Shaping an antibody against an ArsR family regulator

A protein surface rich in loops and glycine poses an awkward chemical problem: much of what it offers is backbone, whose polar groups need well-placed hydrogen-bond partners, while neighboring nonpolar side chains need cover from water. Here an antibody Fv faces such a site on a DNA-binding ArsR family transcriptional regulator from Actinomycetes. Every structure and effect described comes from computer prediction, not measurement.

The target, possibly one domain of the protein: MTHVADLHTVLAALAEPVRLEMTRRLFVTGEAVGCAALYDTVTKATASHHFKILREAGIVERHALGQGAAYTLRFEEVEAAYPGLLAAVLNAAPTR

The starting Fv: VH: EVQLVESGGVLVKPGGSLKLSCAASGFTISKHNMSWVRQTPEKRLEWVATINLRINETYYTDDVKGRFTVSRDNARNNLFLQMSHLRSEDTGIYYCSRQDALAGMAFWGRGTTLTVSS VL: DIQMTQSPTSLSVSVGETVTITCRISENSDDLLAWYQQKEGKSPQLLVYADDRLADGVPSRFSGSGSGTQYSLKINSLQSEDFGNYYCQHLSASLHTFGGGTKVEIK

Predicted starting complex, target first:
């Protein structure tokens, strides 16, 4: 069972611009999104590092596919732990 | 049990307007992306519109932009498709569906038939 | 703009045969692909989601495969209840494109 991290860890995970944008894309769609659709300018290795941070903070869930992975936002779990946090942070983020 | 029941499909003349409804039960409509999909007389499936669960943004296939509006009434658990400037090409069976994050369109209604003809 | 090409358009087959339906996507987007079955007079029903995962209650004779730009639905040992129309669907954040459909009918 993946636990949502303490508030400091969640906020630190969201503070980084790449992770903020990855999380924002998942938030606005409400659907699973393939790895490559969640980043633009960083390498695959760097993106993998960011996904690990988000996953370990309990913000996203990884779903293995045949070749690759898709991610979903753990919205209900984070909302239960920190009501209103995701909406406040992610609605304030710049739209791409 | 998840159920979706569309209604409102009728015969309409070209240029006319019509509002379709989709009554949802067994789940809370505001917690899911909801979509309209139509099936043409040739049996092609065409995605029409989606309303996003979190930001109430709406997305439309190009053919219907400016003519169709998707909306929902969370209190009554209903989804709507307001259509105007109807064309013969809009003829078909209109389904509402629930979009799940991973599973896509796992739940579909029974459909309601719109005919646009003189 | 994603274009979907589903082939073949139709198949005439006998019970017990193996059927393969292919869906090609114009660009590699790493988005998810789903497969639907529609029997005459009924609504579409989800068969496969997330490229290769079977929906609940779908018999194991169905399988999905593929990645990138080419995906397939395979029906091993087709049964009489498997006749109907099949559709692939590409799922992106804001667009949900269906393939043109494949009619599978009894020979």

Numbering runs sequentially along each chain. Antibody residues are marked heavy or light, and all others belong to the target. Initially, heavy CDR-H2 meets target F27, V28, T29 and F75, heavy CDR-H3 meets E31, A32 and H63, and the light chain reaches A36, A64 and L65, among others. Each variant is made from, and compared with, the best design so far, called the template.

At first look, heavy N52S + heavy R54Y + light D31G + light R53K seems to help predicted binding greatly. In CDR-H2, heavy Y54 gives up arginine's hydrogen bond to the F27 backbone but extends its packing from F27 and F75 to G30 and L73, plausibly because a ring suits this nonpolar patch. Heavy S52 and light K53 keep backbone bonds to V28 and A64, light G31 makes no lasting contact, and light H96 gains a bond to E31. The substitutions share the credit, and this becomes the template.

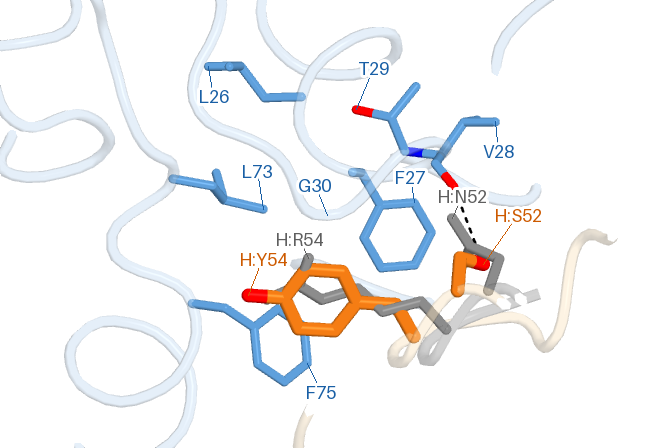
Heavy R54Y and N52S beside target F27, V28, L73 and F75, with old side chains gray, new ones orange and target residues blue. In every panel, a dashed line is a polar contact in that particular model; the text counts only contacts that most of the models share.

Heavy Y54G + light H96V is expected to weaken the complex severely. Glycine removes the ring lying against F27 and F75, and valine in CDR-L3 cannot hydrogen-bond to E31. No reliable pose emerges, and either loss could be responsible.

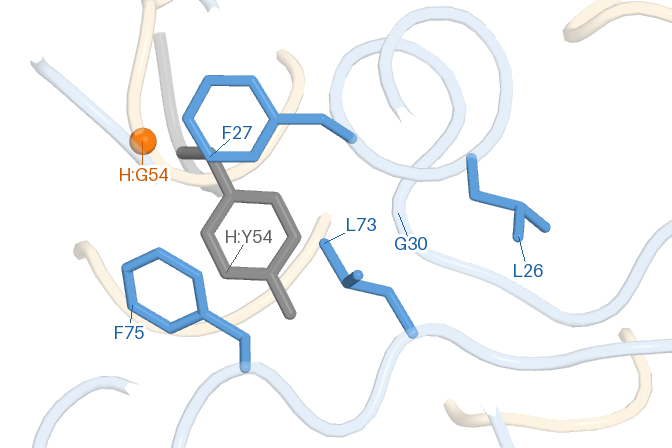
Heavy Y54G near target F27, G30, L73 and F75.

The heavy S52G + heavy Y54T change badly hurts predicted binding. Glycine lacks a hydroxyl to offer the V28 backbone, and threonine is probably too short to cover tyrosine's patch. These are inferences from the template, since this variant cannot be placed confidently.

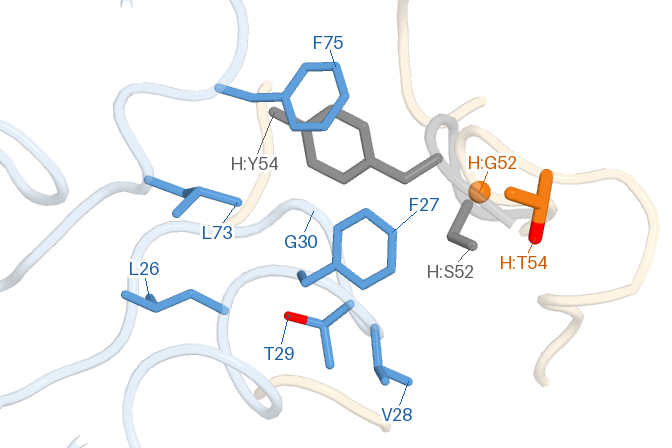
Heavy Y54T and S52G, overlaid on the template's pose, near target F27, V28 and F75.

Against the target, heavy I55V + light H96R is predicted to perform worse than the template. Valine still packs against F27 and V28, and arginine turns the hydrogen bond with E31 into a salt bridge. However, heavy Y54 loses L73, light L32 loses A32, and light D30 loses its backbone bond to G34. A new charge pair may not repay a disturbed fit elsewhere.

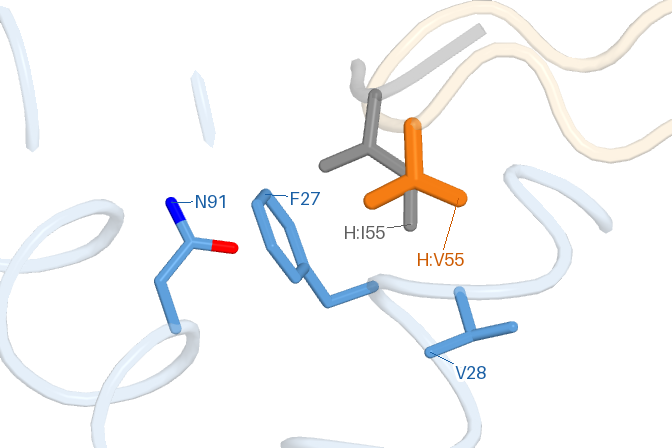
Heavy I55V beside target F27 and V28.

For heavy L53H + heavy A101R, the computed verdict is strongly destabilizing. Arginine in CDR-H3 keeps alanine's contacts and also reaches T72 and the L73 backbone. Histidine only grazes G30, where leucine packs, and light L32 leaves A32. Poorer cover of the glycine may matter, as may the cost of fitting in a large charged group.

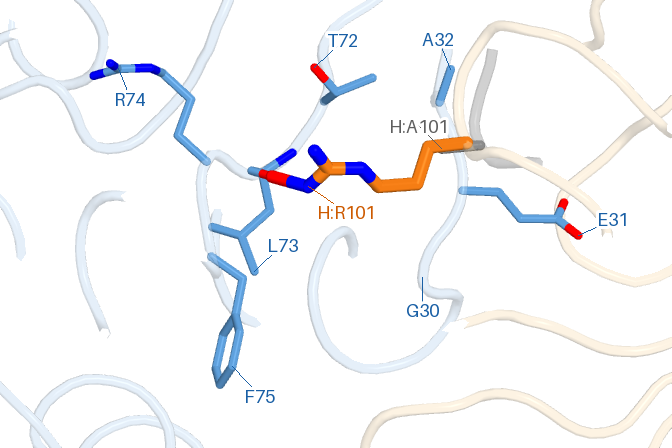
Heavy A101R among target E31, A32, T72 and L73.

I'd call light D52L + light S94H neutral for predicted binding. Leucine in CDR-L2 forfeits a hydrogen bond to the G66 backbone, while histidine in CDR-L3 merely brushes T29 and E31. Gains and losses elsewhere may cancel, and the template stays.

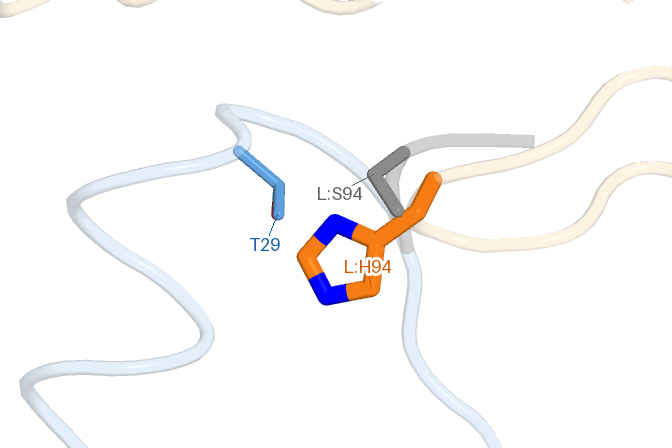
Light S94H near target T29.

On a quick pass, heavy Y59K + heavy A101P seems neutral for modelled binding. Lysine replaces a marginal CDR-H2 contact with a salt bridge to E31. Proline, lacking an amide hydrogen, loses alanine's backbone bond to A32. One effect may offset the other, and neither substitution is kept.

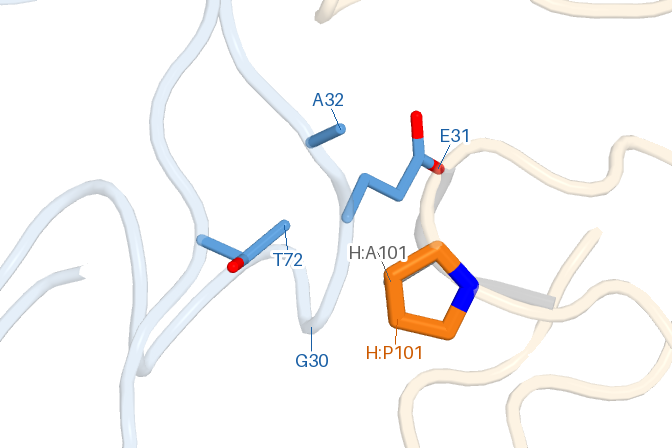
Heavy A101P near target E31, A32 and T72.

Heavy L53D + light A50R is expected to weaken the complex greatly. Aspartate puts a charge where leucine covers G30, and arginine adds bulk in CDR-L2 where alanine just reaches L65. Either could be disruptive, but there is no trustworthy pose to inspect.

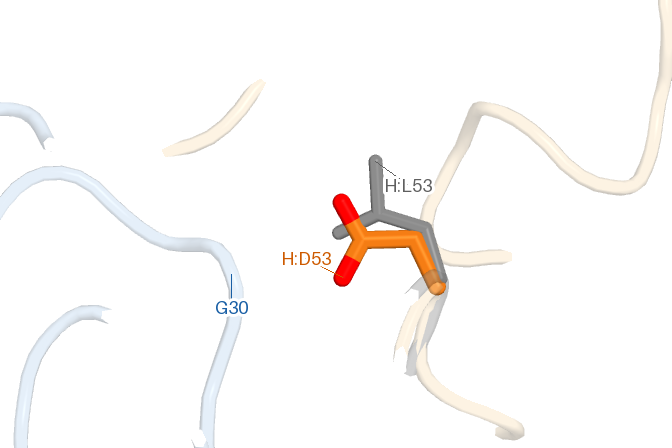
Heavy L53D, overlaid on the template's pose, near target G30.

The heavy I55T + light S94G change helps predicted binding. Threonine is branched like isoleucine and still packs against F27 and V28, while its hydroxyl allows a new hydrogen bond to the V28 backbone. That combination seems suited to a nonpolar spot edged by backbone, although light G94, now skimming E31, may also contribute. Both enter the template.

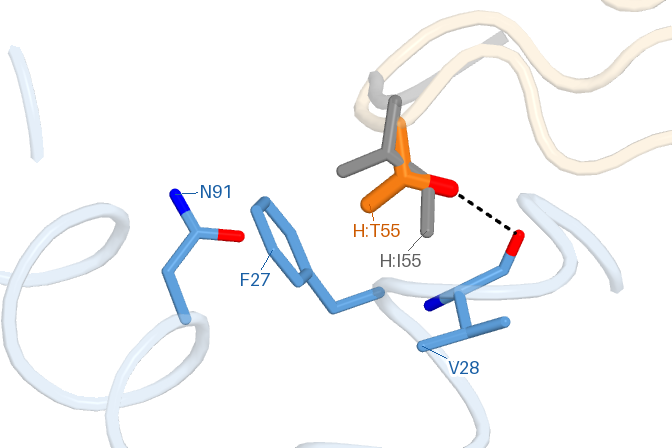
Heavy I55T beside target F27 and V28.

Heavy S52L + heavy T55A is predicted to perform far worse than the template. Leucine keeps serine's packing on T29 but cannot bond to the V28 backbone, and alanine loses both threonine's packing and its hydrogen bond. Heavy E57 also leaves V28, so CDR-H2 appears to lose its grip there.

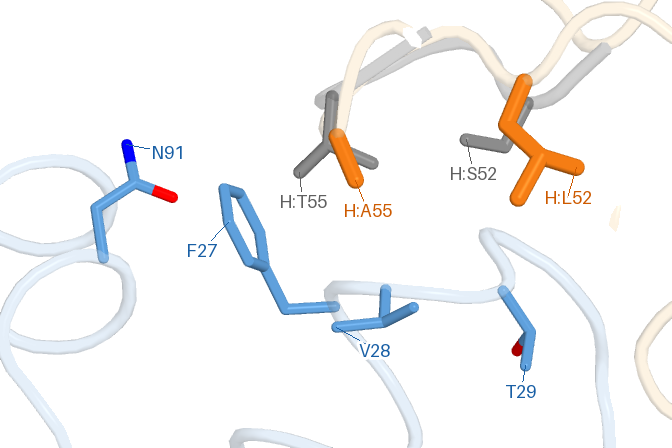
Heavy S52L and T55A near target F27, V28 and T29.

The computed verdict on heavy N33R + light D30L + light D52T + light G94N is strongly destabilizing. In the template, heavy N33 in CDR-H1 bonds to the T29 backbone and light D30 in CDR-L1 pairs with the G34 backbone, while the other positions hardly engage. Arginine might crowd the loop, but with no dependable pose the cause stays open.

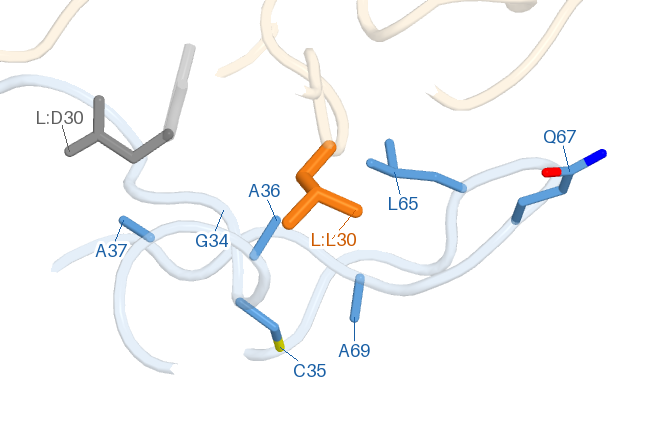
Light D30L, overlaid on the template's pose, near target G34, A36 and A37.

I'd call heavy I29F + heavy N56G a winner for predicted binding. Neither position, in CDR-H1 and CDR-H2 respectively, holds a steady target contact before or after. Elsewhere, heavy K31 gains a salt bridge with E76 and light L32 regains A32, though heavy T55 loses its hydrogen bond. The effect is presumably indirect, perhaps through loop shape. This becomes the template.

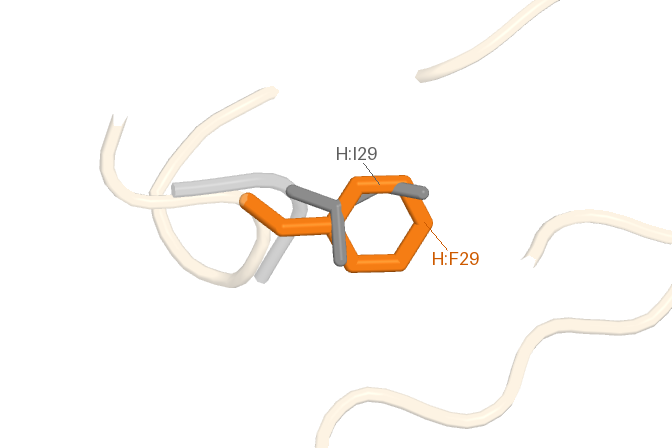
Heavy I29F, with no target residue close enough to draw.

At first look, heavy T50Y + heavy Y59L seems to hurt modelled binding badly. The new tyrosine packs against E31, which threonine scarcely reaches, while leucine abandons the old tyrosine's contact with T29. Losing that cover, or crowding the glutamate with a ring, could explain the result.

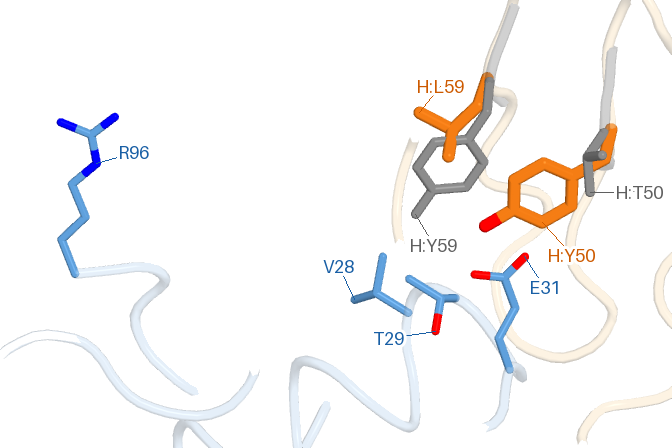
Heavy T50Y and Y59L near target V28, T29 and E31.

Heavy K31I + light D30N is expected to weaken the complex sharply. Isoleucine cannot keep the salt bridge to E76, and asparagine removes a charge beside G34 and A36. The pose becomes uncertain. Earlier templates manage without that bridge, so its loss may not be the whole explanation.

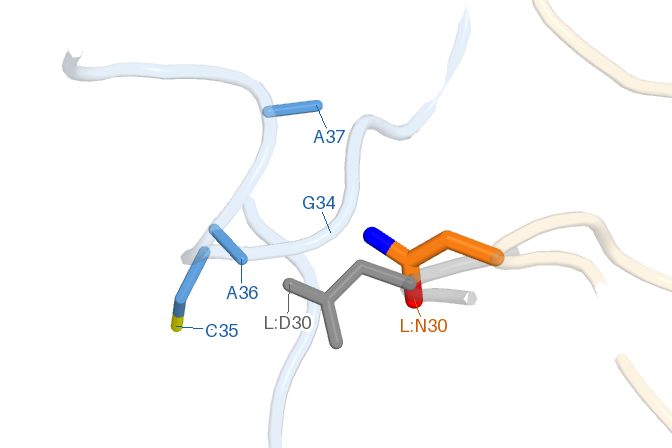
Light D30N beside target G34 and A36.

The heavy Y54F + light L32I change hurts predicted binding. Phenylalanine keeps tyrosine's packing and adds L73, whereas isoleucine in CDR-L1 retains L65 but loses A32 and A70. Leucine's shape therefore looks important, though a role for the tyrosine hydroxyl cannot be excluded.

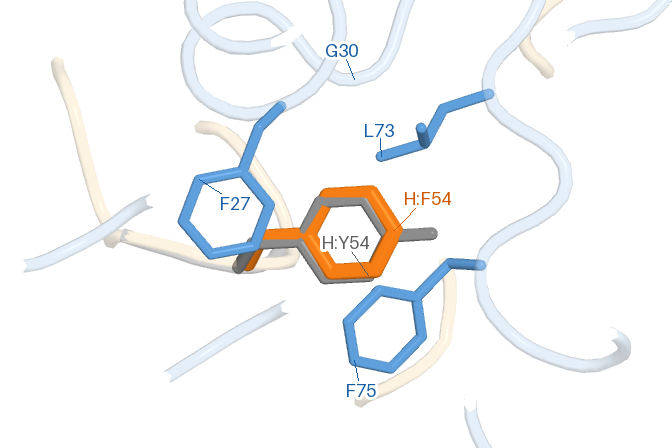
Heavy Y54F against target F27, G30, L73 and F75.

Against the target, light K53W + light H96N is predicted to do worse than the template. Tryptophan in CDR-L2 keeps the bond to the A64 backbone and adds packing on H63. Asparagine drops histidine's bond to E31, and heavy Q99 loses its own. Weaker pairing with that glutamate may outweigh the extra packing.

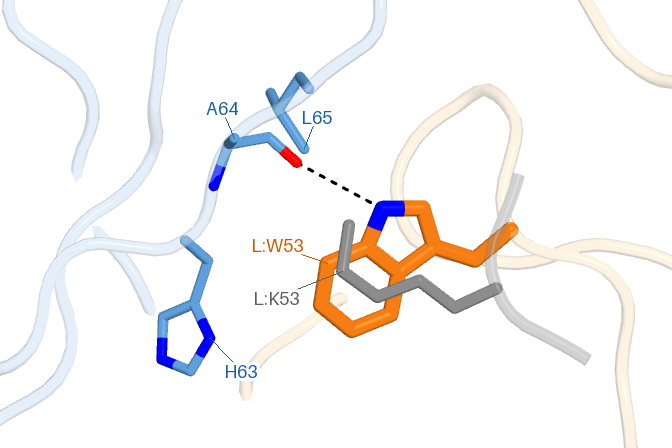
Light K53W beside target H63, A64 and L65.

The best design overall, predicted with a confident interface to bind far better than the start, carries heavy I29F + N52S + R54Y + I55T + N56G and light D31G + R53K + S94G: VH: EVQLVESGGVLVKPGGSLKLSCAASGFTFSKHNMSWVRQTPEKRLEWVATISLYTGETYYTDDVKGRFTVSRDNARNNLFLQMSHLRSEDTGIYYCSRQDALAGMAFWGRGTTLTVSS VL: DIQMTQSPTSLSVSVGETVTITCRISENSDGLLAWYQQKEGKSPQLLVYADDKLADGVPSRFSGSGSGTQYSLKINSLQSEDFGNYYCQHLSAGLHTFGGGTKVEIK

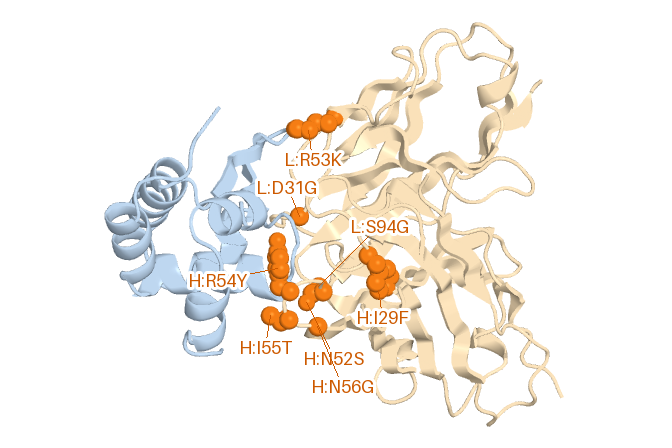
The final complex, with target pale blue, binder pale orange and side chains that differ from the start as orange spheres.

The predictions favor close cover of the target's F27 to E31 stretch, with the caveat that no substitution is tested alone. Heavy CDR-H2 carries much of this: a small hydrogen-bonding serine at 52, leucine at 53 over G30, an aromatic ring, preferably tyrosine, at 54 against F27 and F75, and threonine at 55 against V28. Around it, the favored design has heavy N33 at the T29 backbone, heavy K31 opposite E76, and heavy Q99 and light H96 bonding to E31. Light D30 meets G34, light L32 lies across A32, L65 and A70, and light K53 reaches the A64 backbone. Heavy F29 and G56 seem to help from outside the interface.

The same predictions argue against shrinking heavy 54, stripping the hydrogen-bonding group from heavy 52, making heavy 53 polar, or replacing light D30, L32 or H96. Added bulk and new salt bridges to E31 bring no predicted gain in the combinations tried, so this target appears to prefer a snug fit that keeps its backbone partnered.